A binder at this site on the Hedgehog/Intein (Hint) domain-containing protein had to suit two kinds of surface at once. One was a loop rich in proline, valine and small polar residues, offering modest nonpolar patches and backbone hydrogen bonds. The other mixed arginines with acidic residues, so that a charge attracted by one side chain could be repelled by its neighbor.

Target sequence: MSDNFQNHQRGLESPADRHQAITPSDTAPVVPRPRALWCQTAGDLAIEDRDGTRLTYAVAAGQILPFRAVRVLATGTTATVYGWD

Starting antibody Fv: VH: QITLKESGPTLVKPTQTLTLTCTFSGFSLDDKYDIVSWIRQPPGKALEWLASIEINGGDINNPSLKSRLTVTKDTSKNQVVLTMTNMDPVDTATYYCAREGYDVDTDILETIWGQGTLVTVSS VL: DIQMTQSPSSLSTSVGDRVTITCRASQDSTNNLAWYQQKPGKAPKLLIYAATNLSSGVASRFSGSGSGTDFTFTISSLQPEDVATYFCQQDVKTPITFGQGTKLEIK

Predicted starting complex, target first:
């Protein structure tokens, strides 16, 4: 067997198995949509939720946000982040 | 079904202000993740992005045209309005509005364009 | 600004043939690249977003690949209704920019 998780339904608790660098954009959504964000550097992280609400978080390097952001905004983001899905 | 329609003058004289209205049908502009963009296409040329506005957020304008552009929204009328000042014959183009909708349940991006309106700038 | 350069500028081929169009970005565009189809006198139609994802209702013969600066659009088997101009668009940095287009015709 090559993957002990292949017979389980995916949920929020399931490990992510893909990752990507995110280039912040005020217009483009993150595709594929992340299940979590990894903050590579400290700084500000401006993200948009499923309802279009925008909040800016102060984040630390190595911080994980288990949040399915629709967009990571260029305006207001100074941290480098990766998406996990 | 969702449709968009551009409306406004088709002939404008140099130096005048152009006002175009994009009217939406089949959904409410209260949708929180919609982005509406204005894009133009001069005859026989590439598309040029003018501006985008998020319905529940702010707007972003093409830096080369920023001083001439205003984009506003009126959610009660299901409209987005483009105003462009000091029109010149080089601004002759087909003007489109487009809606980008991200479906958070399916994670599919859809974009719907209006049919376009040709605006001719001449004396 | 990020410039998008398409190749070829025009293409004439036969029904059933494989069609390949390339788009080169002057700066890294990650996967924020879309492909559009525009028929004469009509508004553009989104085919592919995020370099590889089919938009809703788009036929499976259309596909996209690539990341960074080099992107490819493919029609696996050309159909008569695919006669159009195709262009790429980046949305990684403002201003959003479009390729100049590739006119596709059937011999």
């Amino acid at each position: 067997m090559s993957d002990n998780f292949q017979n389980h339904q995916r949920g929020l608790e399931s490990p992510a198995d893909r990752h990507q660098a995110i280039t912040p954009s005020d217009t483009a959504p993150v595709v594929p949509r992340p299940r979590a964000l990894w903050c590579q550097t400290a700084g500000d992280l401006a993200i948009e939720d499923r309802d279009g609400t925008r909040l800016t978080y102060a984040v630390a390097a190595g911080q994980i946000l288990p949040f399915r952001a629709v967009r990571v905004l260029a305006t207001g983001t100074t941290a480098t982040v990766y998406g996990w899905d | 079904q969702i449709t968009l329609k551009e409306s406004g003058p088709t002939l404008v004289k140099p130096t005048q202000t152009l006002t175009l209205t994009c009217t939406f049908s089949g959904f409410s502009l209260d949708d929180k993740y919609d982005i509406v963009s204005w894009i133009r296409q001069p005859p026989g040329k590439a598309l040029e992005w003018l501006a985008s506005i998020e319905i529940n957020g702010g707007d972003i304008n093409n830096p080369s045209l920023k001083s001439r552009l205003t984009v506003t929204k009126d959610t009660s009328k299901n409209q987005v309005v483009l105003t462009m000042t000091n029109m010149d014959p080089v601004d002759t183009a087909t003007y489109y509005c487009a809606r980008e909708g991200y479906d958070v349940d399916t994670d599919i991006l859809e974009t719907i364009w209006g049919q376009g309106t040709l605006v001719t700038v001449s004396s | 600004d990020i410039q998008m350069t398409q190749s070829p500028s025009s293409l004439s081929t036969s029904v059933g043939d494989r069609v390949t169009i390339t788009c080169r970005a002057s700066q890294d565009s990650t996967n924020n690249l879309a492909w559009y189809q525009q028929k004469p006198g009509k508004a553009p139609k989104l085919l592919i977003y995020a370099a590889t994802n089919l938009s809703s209702g788009v036929a499976s013969r259309f596909s996209g690949s690539g990341s960074g600066t080099d992107f490819t659009f493919t029609i696996s088997s050309l159909q008569p209704e695919d006669v159009a101009t195709y262009f790429c668009q980046q949305d990684v940095k403002t201003p959003i920019t479009f390729g100049q287009g590739t006119k596709l015709e059937i011999k």

All structures were computed, and each effect on binding was judged from a predicted interface rather than measured. Numbering is sequential along each chain. Antibody residues are marked VH or VL, and unmarked residues belong to the target. Each candidate was compared with its parent, the best design up to that point.

## VH Lys32Pro

In CDR-H1, VH Lys32 lay against Asp51. Replacing it with proline was predicted to improve binding, and the edit was kept. The proline touched Asp51 and Gly52, while neighboring VH Tyr33 gained hydrogen bonds to Glu48 and the Asp49 backbone. A stiffer loop may have positioned that tyrosine better.

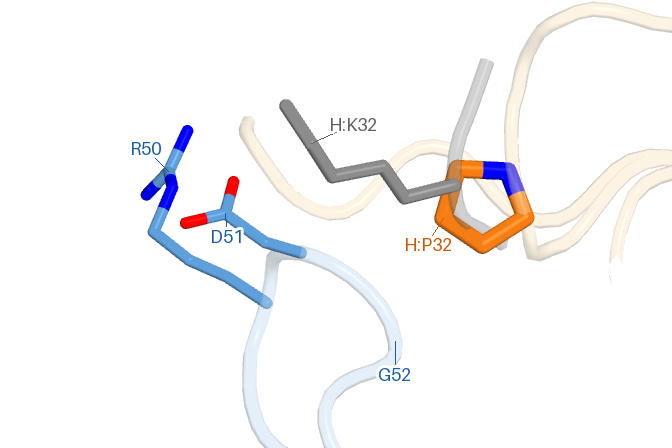
VH Lys32Pro beside Arg50, Asp51 and Gly52, with the old side chain gray, the new one orange and target residues blue. Only one of the repeated predictions is pictured each time, with dashes for its possible hydrogen bonds; some don't hold up in repeat predictions, and the text doesn't count them.

## VH Gly57His

VH Gly57 in CDR-H2, which had no stable target contact, became histidine. The calculation favored this candidate, making it the parent. The ring rested against Arg54, probably supplying packing that glycine could not. Elsewhere, VH Asp107 exchanged its salt bridges to Arg33 and Arg68 for contact with Pro32 and a hydrogen bond to the Arg33 backbone.

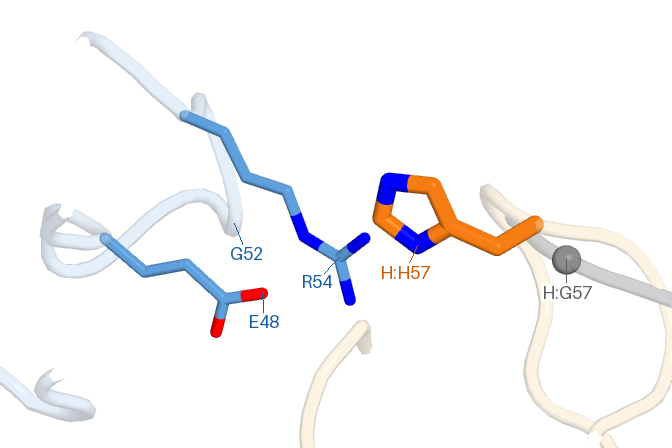
VH Gly57His with Glu48, Gly52 and Arg54.

## VH Pro32Glu

Glutamate replaced VH Pro32, which touched Asp51 and Gly52. The modelled interface deteriorated, so proline stayed. The glutamate only grazed Asp51, and repulsion between the acids, together with a looser loop, could explain the loss.

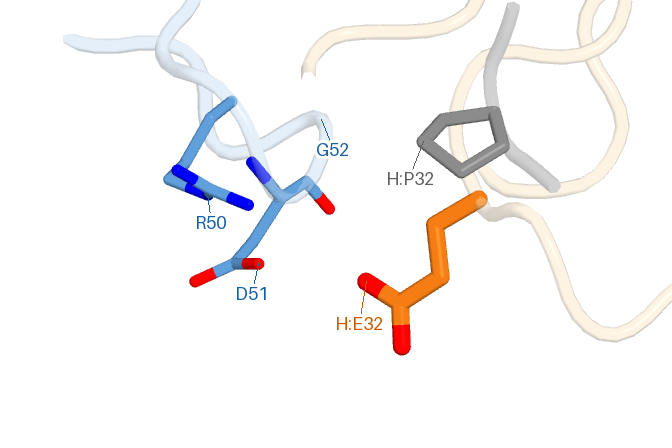
VH Pro32Glu near Arg50, Asp51 and Gly52.

## VL Val92Tyr

VL Val92 in CDR-L3 contacted Thr23 and hydrogen-bonded through its backbone to Ser25. Tyrosine here was strongly disfavored by the calculation and was dropped. The complex could not be placed reliably, leaving the new contacts unknown. The ring may simply have been too bulky.

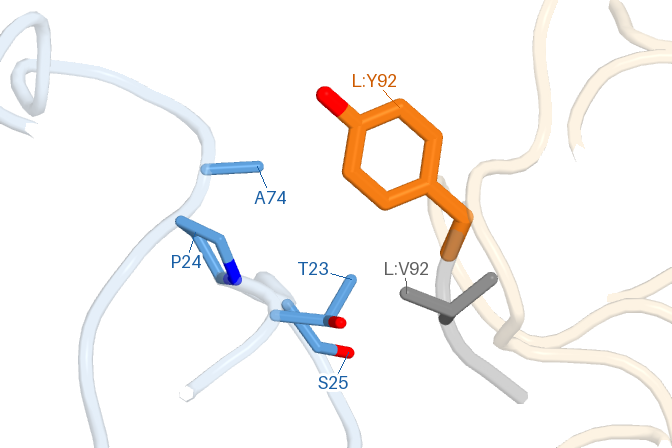
VL Val92Tyr with Thr23, Pro24, Ser25 and Ala74.

## VH Tyr102Asn

In CDR-H3, VH Tyr102 spanned Pro29, Val31 and Val70. Changing it to asparagine was predicted to impair binding severely, and the parent stood. Asparagine scarcely reached Val31, the antibody shifted, and VH Tyr33 lost its hydrogen bonds to Glu48 and Asp49. A short polar side chain apparently could not cover this nonpolar patch.

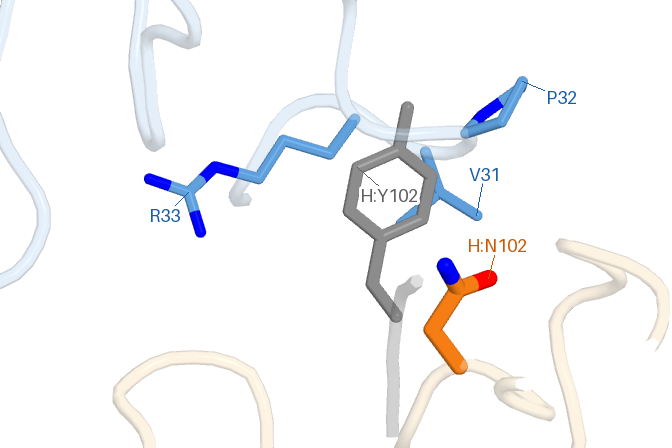
VH Tyr102Asn near Val31, Pro32 and Arg33, with the parent laid onto the new pose.

## VH Tyr102Val

Valine next took the place of VH Tyr102 over Pro29, Val31 and Val70. The modelled interface deteriorated sharply, and tyrosine was retained. Valine contacted only Val31, and the antibody again moved and lost the same VH Tyr33 bonds. Hydrophobicity without the ring's reach seemed insufficient.

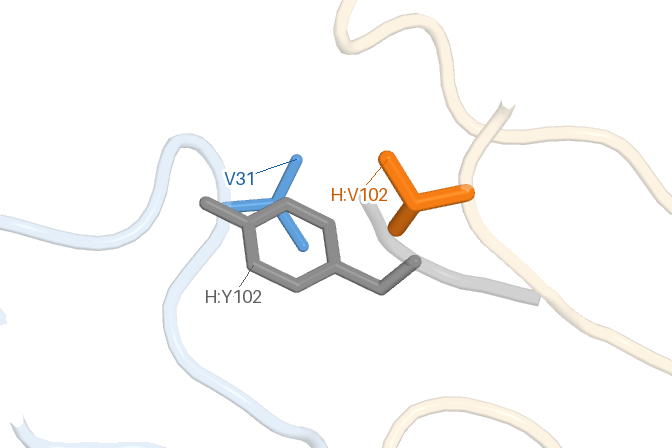
VH Tyr102Val beside Val31, with the parent superposed on the new pose.

## VL Asn53Tyr

VL Asn53 in CDR-L2 made no consistent contact before being changed to tyrosine. The modelled interface improved, and the edit was carried forward. The ring settled on Val31, plausibly burying more of that nonpolar side chain. VH Asn56 also gained a hydrogen bond to the Asp51 backbone, although VL Asp91 lost one to Thr27.

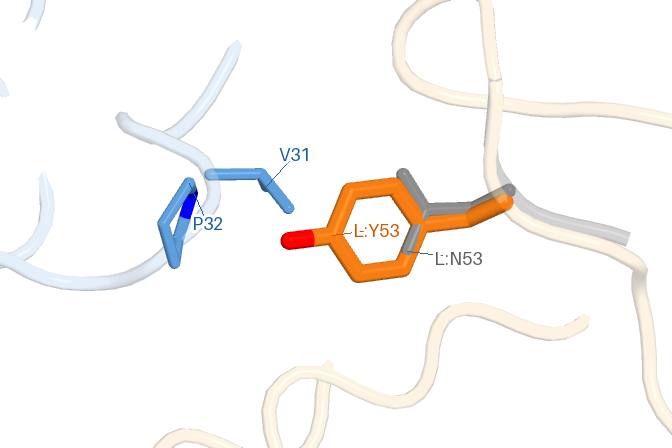
VL Asn53Tyr with Val31 and Pro32.

## VL Asn32Tyr

Tyrosine replaced VL Asn32 in CDR-L1, which brushed Thr23, Ala28 and Pro29. Predicted binding was essentially unchanged, so the parent remained. The tyrosine hydrogen-bonded to the Thr23 backbone and lay against Ser25 and Ala28. Why these additions brought no benefit was unclear.

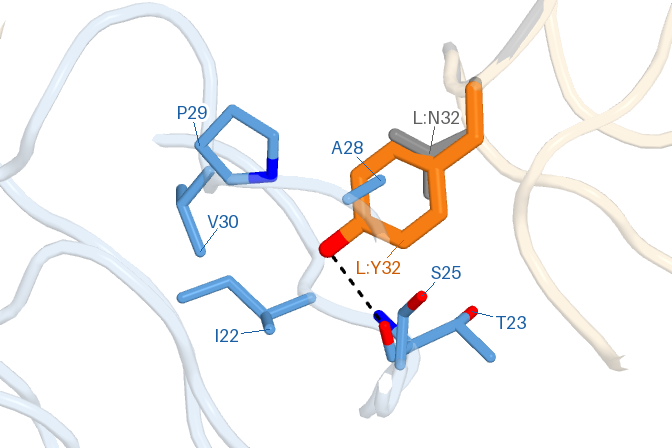
VL Asn32Tyr along the loop containing Thr23, Ser25, Ala28 and Pro29.

## VL Tyr53Phe

This edit removed the hydroxyl from VL Tyr53, which sat on Val31. The calculation showed no clear preference, and tyrosine stayed. Phenylalanine kept the Val31 contact and added Pro32, suggesting that the hydroxyl contributed little.

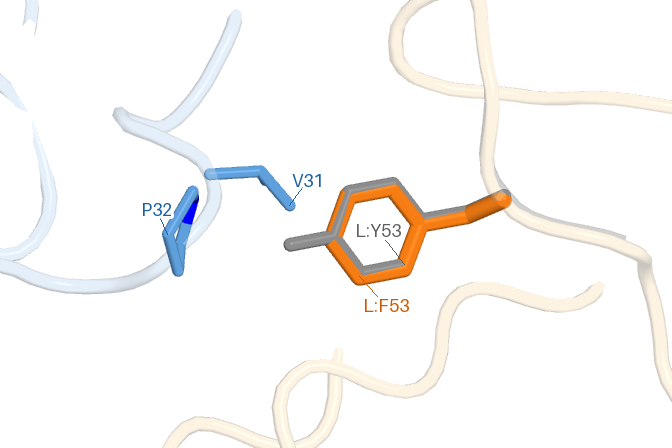
VL Tyr53Phe beside Val31 and Pro32.

## VH Tyr102Arg

Arginine was substituted for VH Tyr102, still in contact with Pro29, Val31 and Val70. The candidate was heavily disfavored by the calculation and set aside. Of those contacts only Val31 survived, and the pose shifted at the expense of the VH Tyr33 hydrogen bonds. A long, flexible, charged chain was probably a poor substitute for a flat ring on this patch.

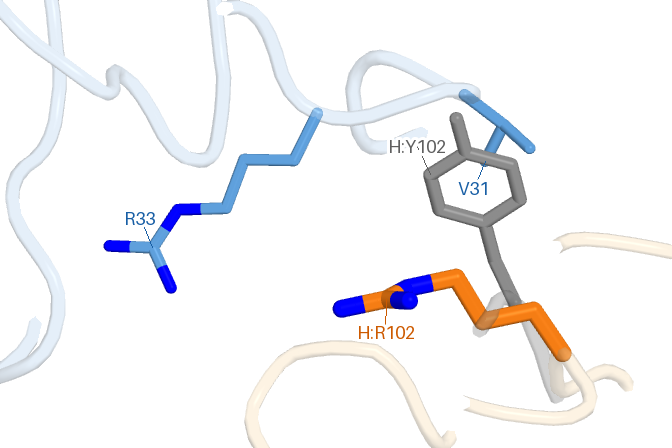
VH Tyr102Arg near Val31 and Arg33, with the parent overlaid on the new pose.

## VH His57Gly

VH His57, by now both stacked against and hydrogen-bonded to Arg54, was returned to glycine. This was predicted to impair binding greatly, so histidine remained. Glycine held no lasting contact, and VH Asn56 lost its bond to the Asp51 backbone. The histidine likely helped secure this part of CDR-H2 to the target.

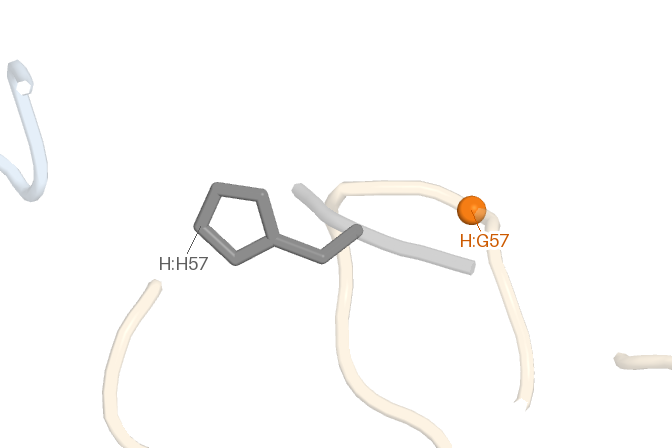
VH His57Gly with the parent laid onto the new pose and no target residue near enough to draw.

## VL Thr30His

In CDR-L1, VL Thr30 touched Ala21 and Thr23. With histidine there, the modelled interface deteriorated, and the edit was discarded. Histidine still touched Ala21 and formed hydrogen bonds to Gln20 and the Ala21 backbone, but gave up Thr23. The fit of a small residue against Thr23 may have mattered more than the added bonds.

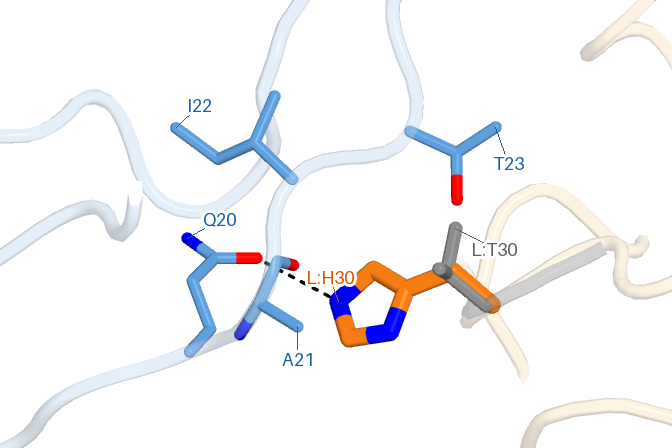
VL Thr30His with Gln20, Ala21, Ile22 and Thr23.

## VL Ser29Ile

VL Ser29, a CDR-L1 residue without a regular partner on the target, became isoleucine. The edit was favored by the calculation and entered the parent. Isoleucine only skimmed Thr23, but adjacent VL Thr30 switched from packing against Thr23 to hydrogen-bonding with it. The gain was perhaps indirect, arising from the shape of the loop.

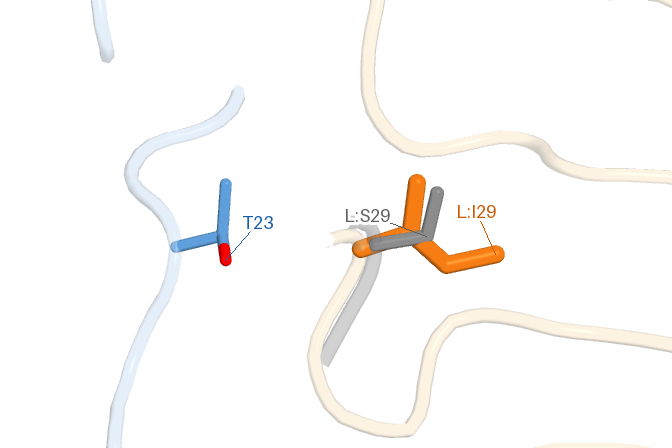
VL Ser29Ile near Thr23.

## VH Tyr102Phe

Phenylalanine replaced VH Tyr102 on the patch formed by Pro29, Val31 and Val70. The modelled interface held level, and the parent was retained. The same contacts persisted. Set beside asparagine, valine and arginine, this result pointed to the aromatic ring as the important feature and the hydroxyl as dispensable.

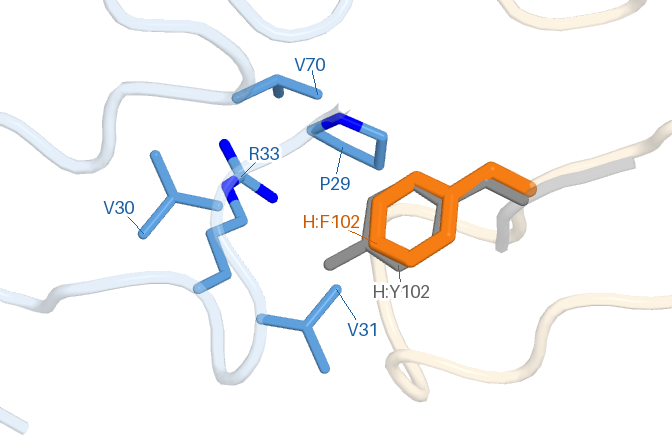
VH Tyr102Phe among Pro29, Val30, Val31, Arg33 and Val70.

## VL Tyr53Arg

VL Tyr53, resting on Val31, was changed to arginine. Predicted binding hardly moved, and the edit was not adopted. Arginine also lay against Val31, presumably through its aliphatic stem, so this position seemed to need reach more than aromaticity.

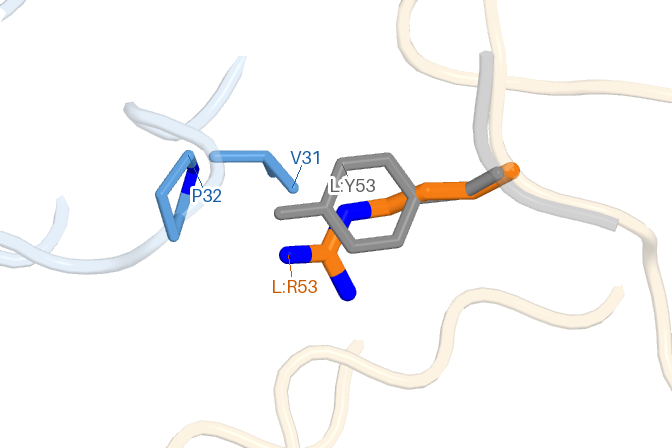
VL Tyr53Arg with Val31 and Pro32.

## VH Asn56Leu

Leucine replaced VH Asn56 in CDR-H2, which hydrogen-bonded to the Asp51 backbone. The calculation rated the two about equally, leaving asparagine in place. Leucine lost the bond but contacted Gly52, and the new packing may have offset the loss.

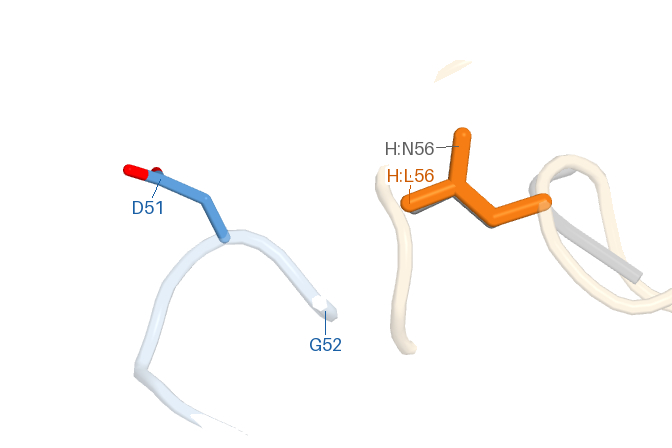
VH Asn56Leu beside Asp51 and Gly52.

## VL Tyr49Gln

The framework residue VL Tyr49, in light contact with Val31, became glutamine. The edit was predicted to impair binding and was not kept. Glutamine found no stable partner, while VH Tyr102 lost Val31 and met Arg33 instead. The framework ring may have mattered chiefly by supporting CDR-H3.

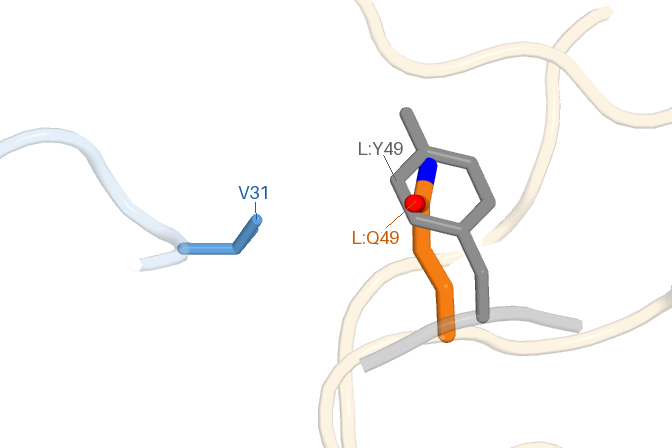
VL Tyr49Gln near Val31.

## The resulting design

The best design combined VH Lys32Pro, VH Gly57His, VL Ser29Ile and VL Asn53Tyr. The calculation strongly favored it over the start, and its interface was predicted with confidence.

Final sequence: VH: QITLKESGPTLVKPTQTLTLTCTFSGFSLDDPYDIVSWIRQPPGKALEWLASIEINHGDINNPSLKSRLTVTKDTSKNQVVLTMTNMDPVDTATYYCAREGYDVDTDILETIWGQGTLVTVSS VL: DIQMTQSPSSLSTSVGDRVTITCRASQDITNNLAWYQQKPGKAPKLLIYAATYLSSGVASRFSGSGSGTDFTFTISSLQPEDVATYFCQQDVKTPITFGQGTKLEIK

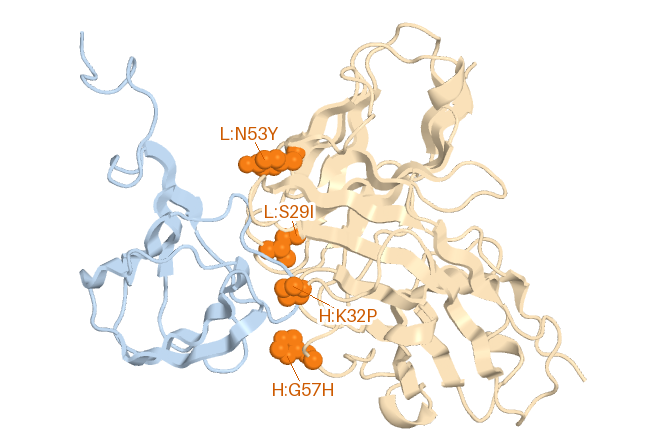
The final complex, with the target pale blue, the antibody pale orange and side chains that differ from the start shown as orange spheres.

On the nonpolar surface, the predictions favored an aromatic ring, tyrosine or phenylalanine, at VH 102 to span Pro29, Val31 and Val70. Around Val31 they also favored keeping VL Tyr49 and placing a long side chain at VL 53, where tyrosine, phenylalanine and arginine served about equally.

On the charged surface, they favored proline at VH 32, with VH Tyr33 bonded to Glu48 and the Asp49 backbone, and histidine at VH 57 against Arg54. VH 56 accepted asparagine or leucine. Salt bridges from VH Glu54 to Arg71 and VH Asp105 to Arg50 were present in the model but never tested by an edit. Near Thr23, the preference was for compact VL Thr30 and VL Val92, with isoleucine at VL 29.

The predictions argued against bulky rings at VL 30 or VL 92, an acid at VH 32 facing Asp51, glycine at VH 57, and giving up the aromatic ring at VH 102.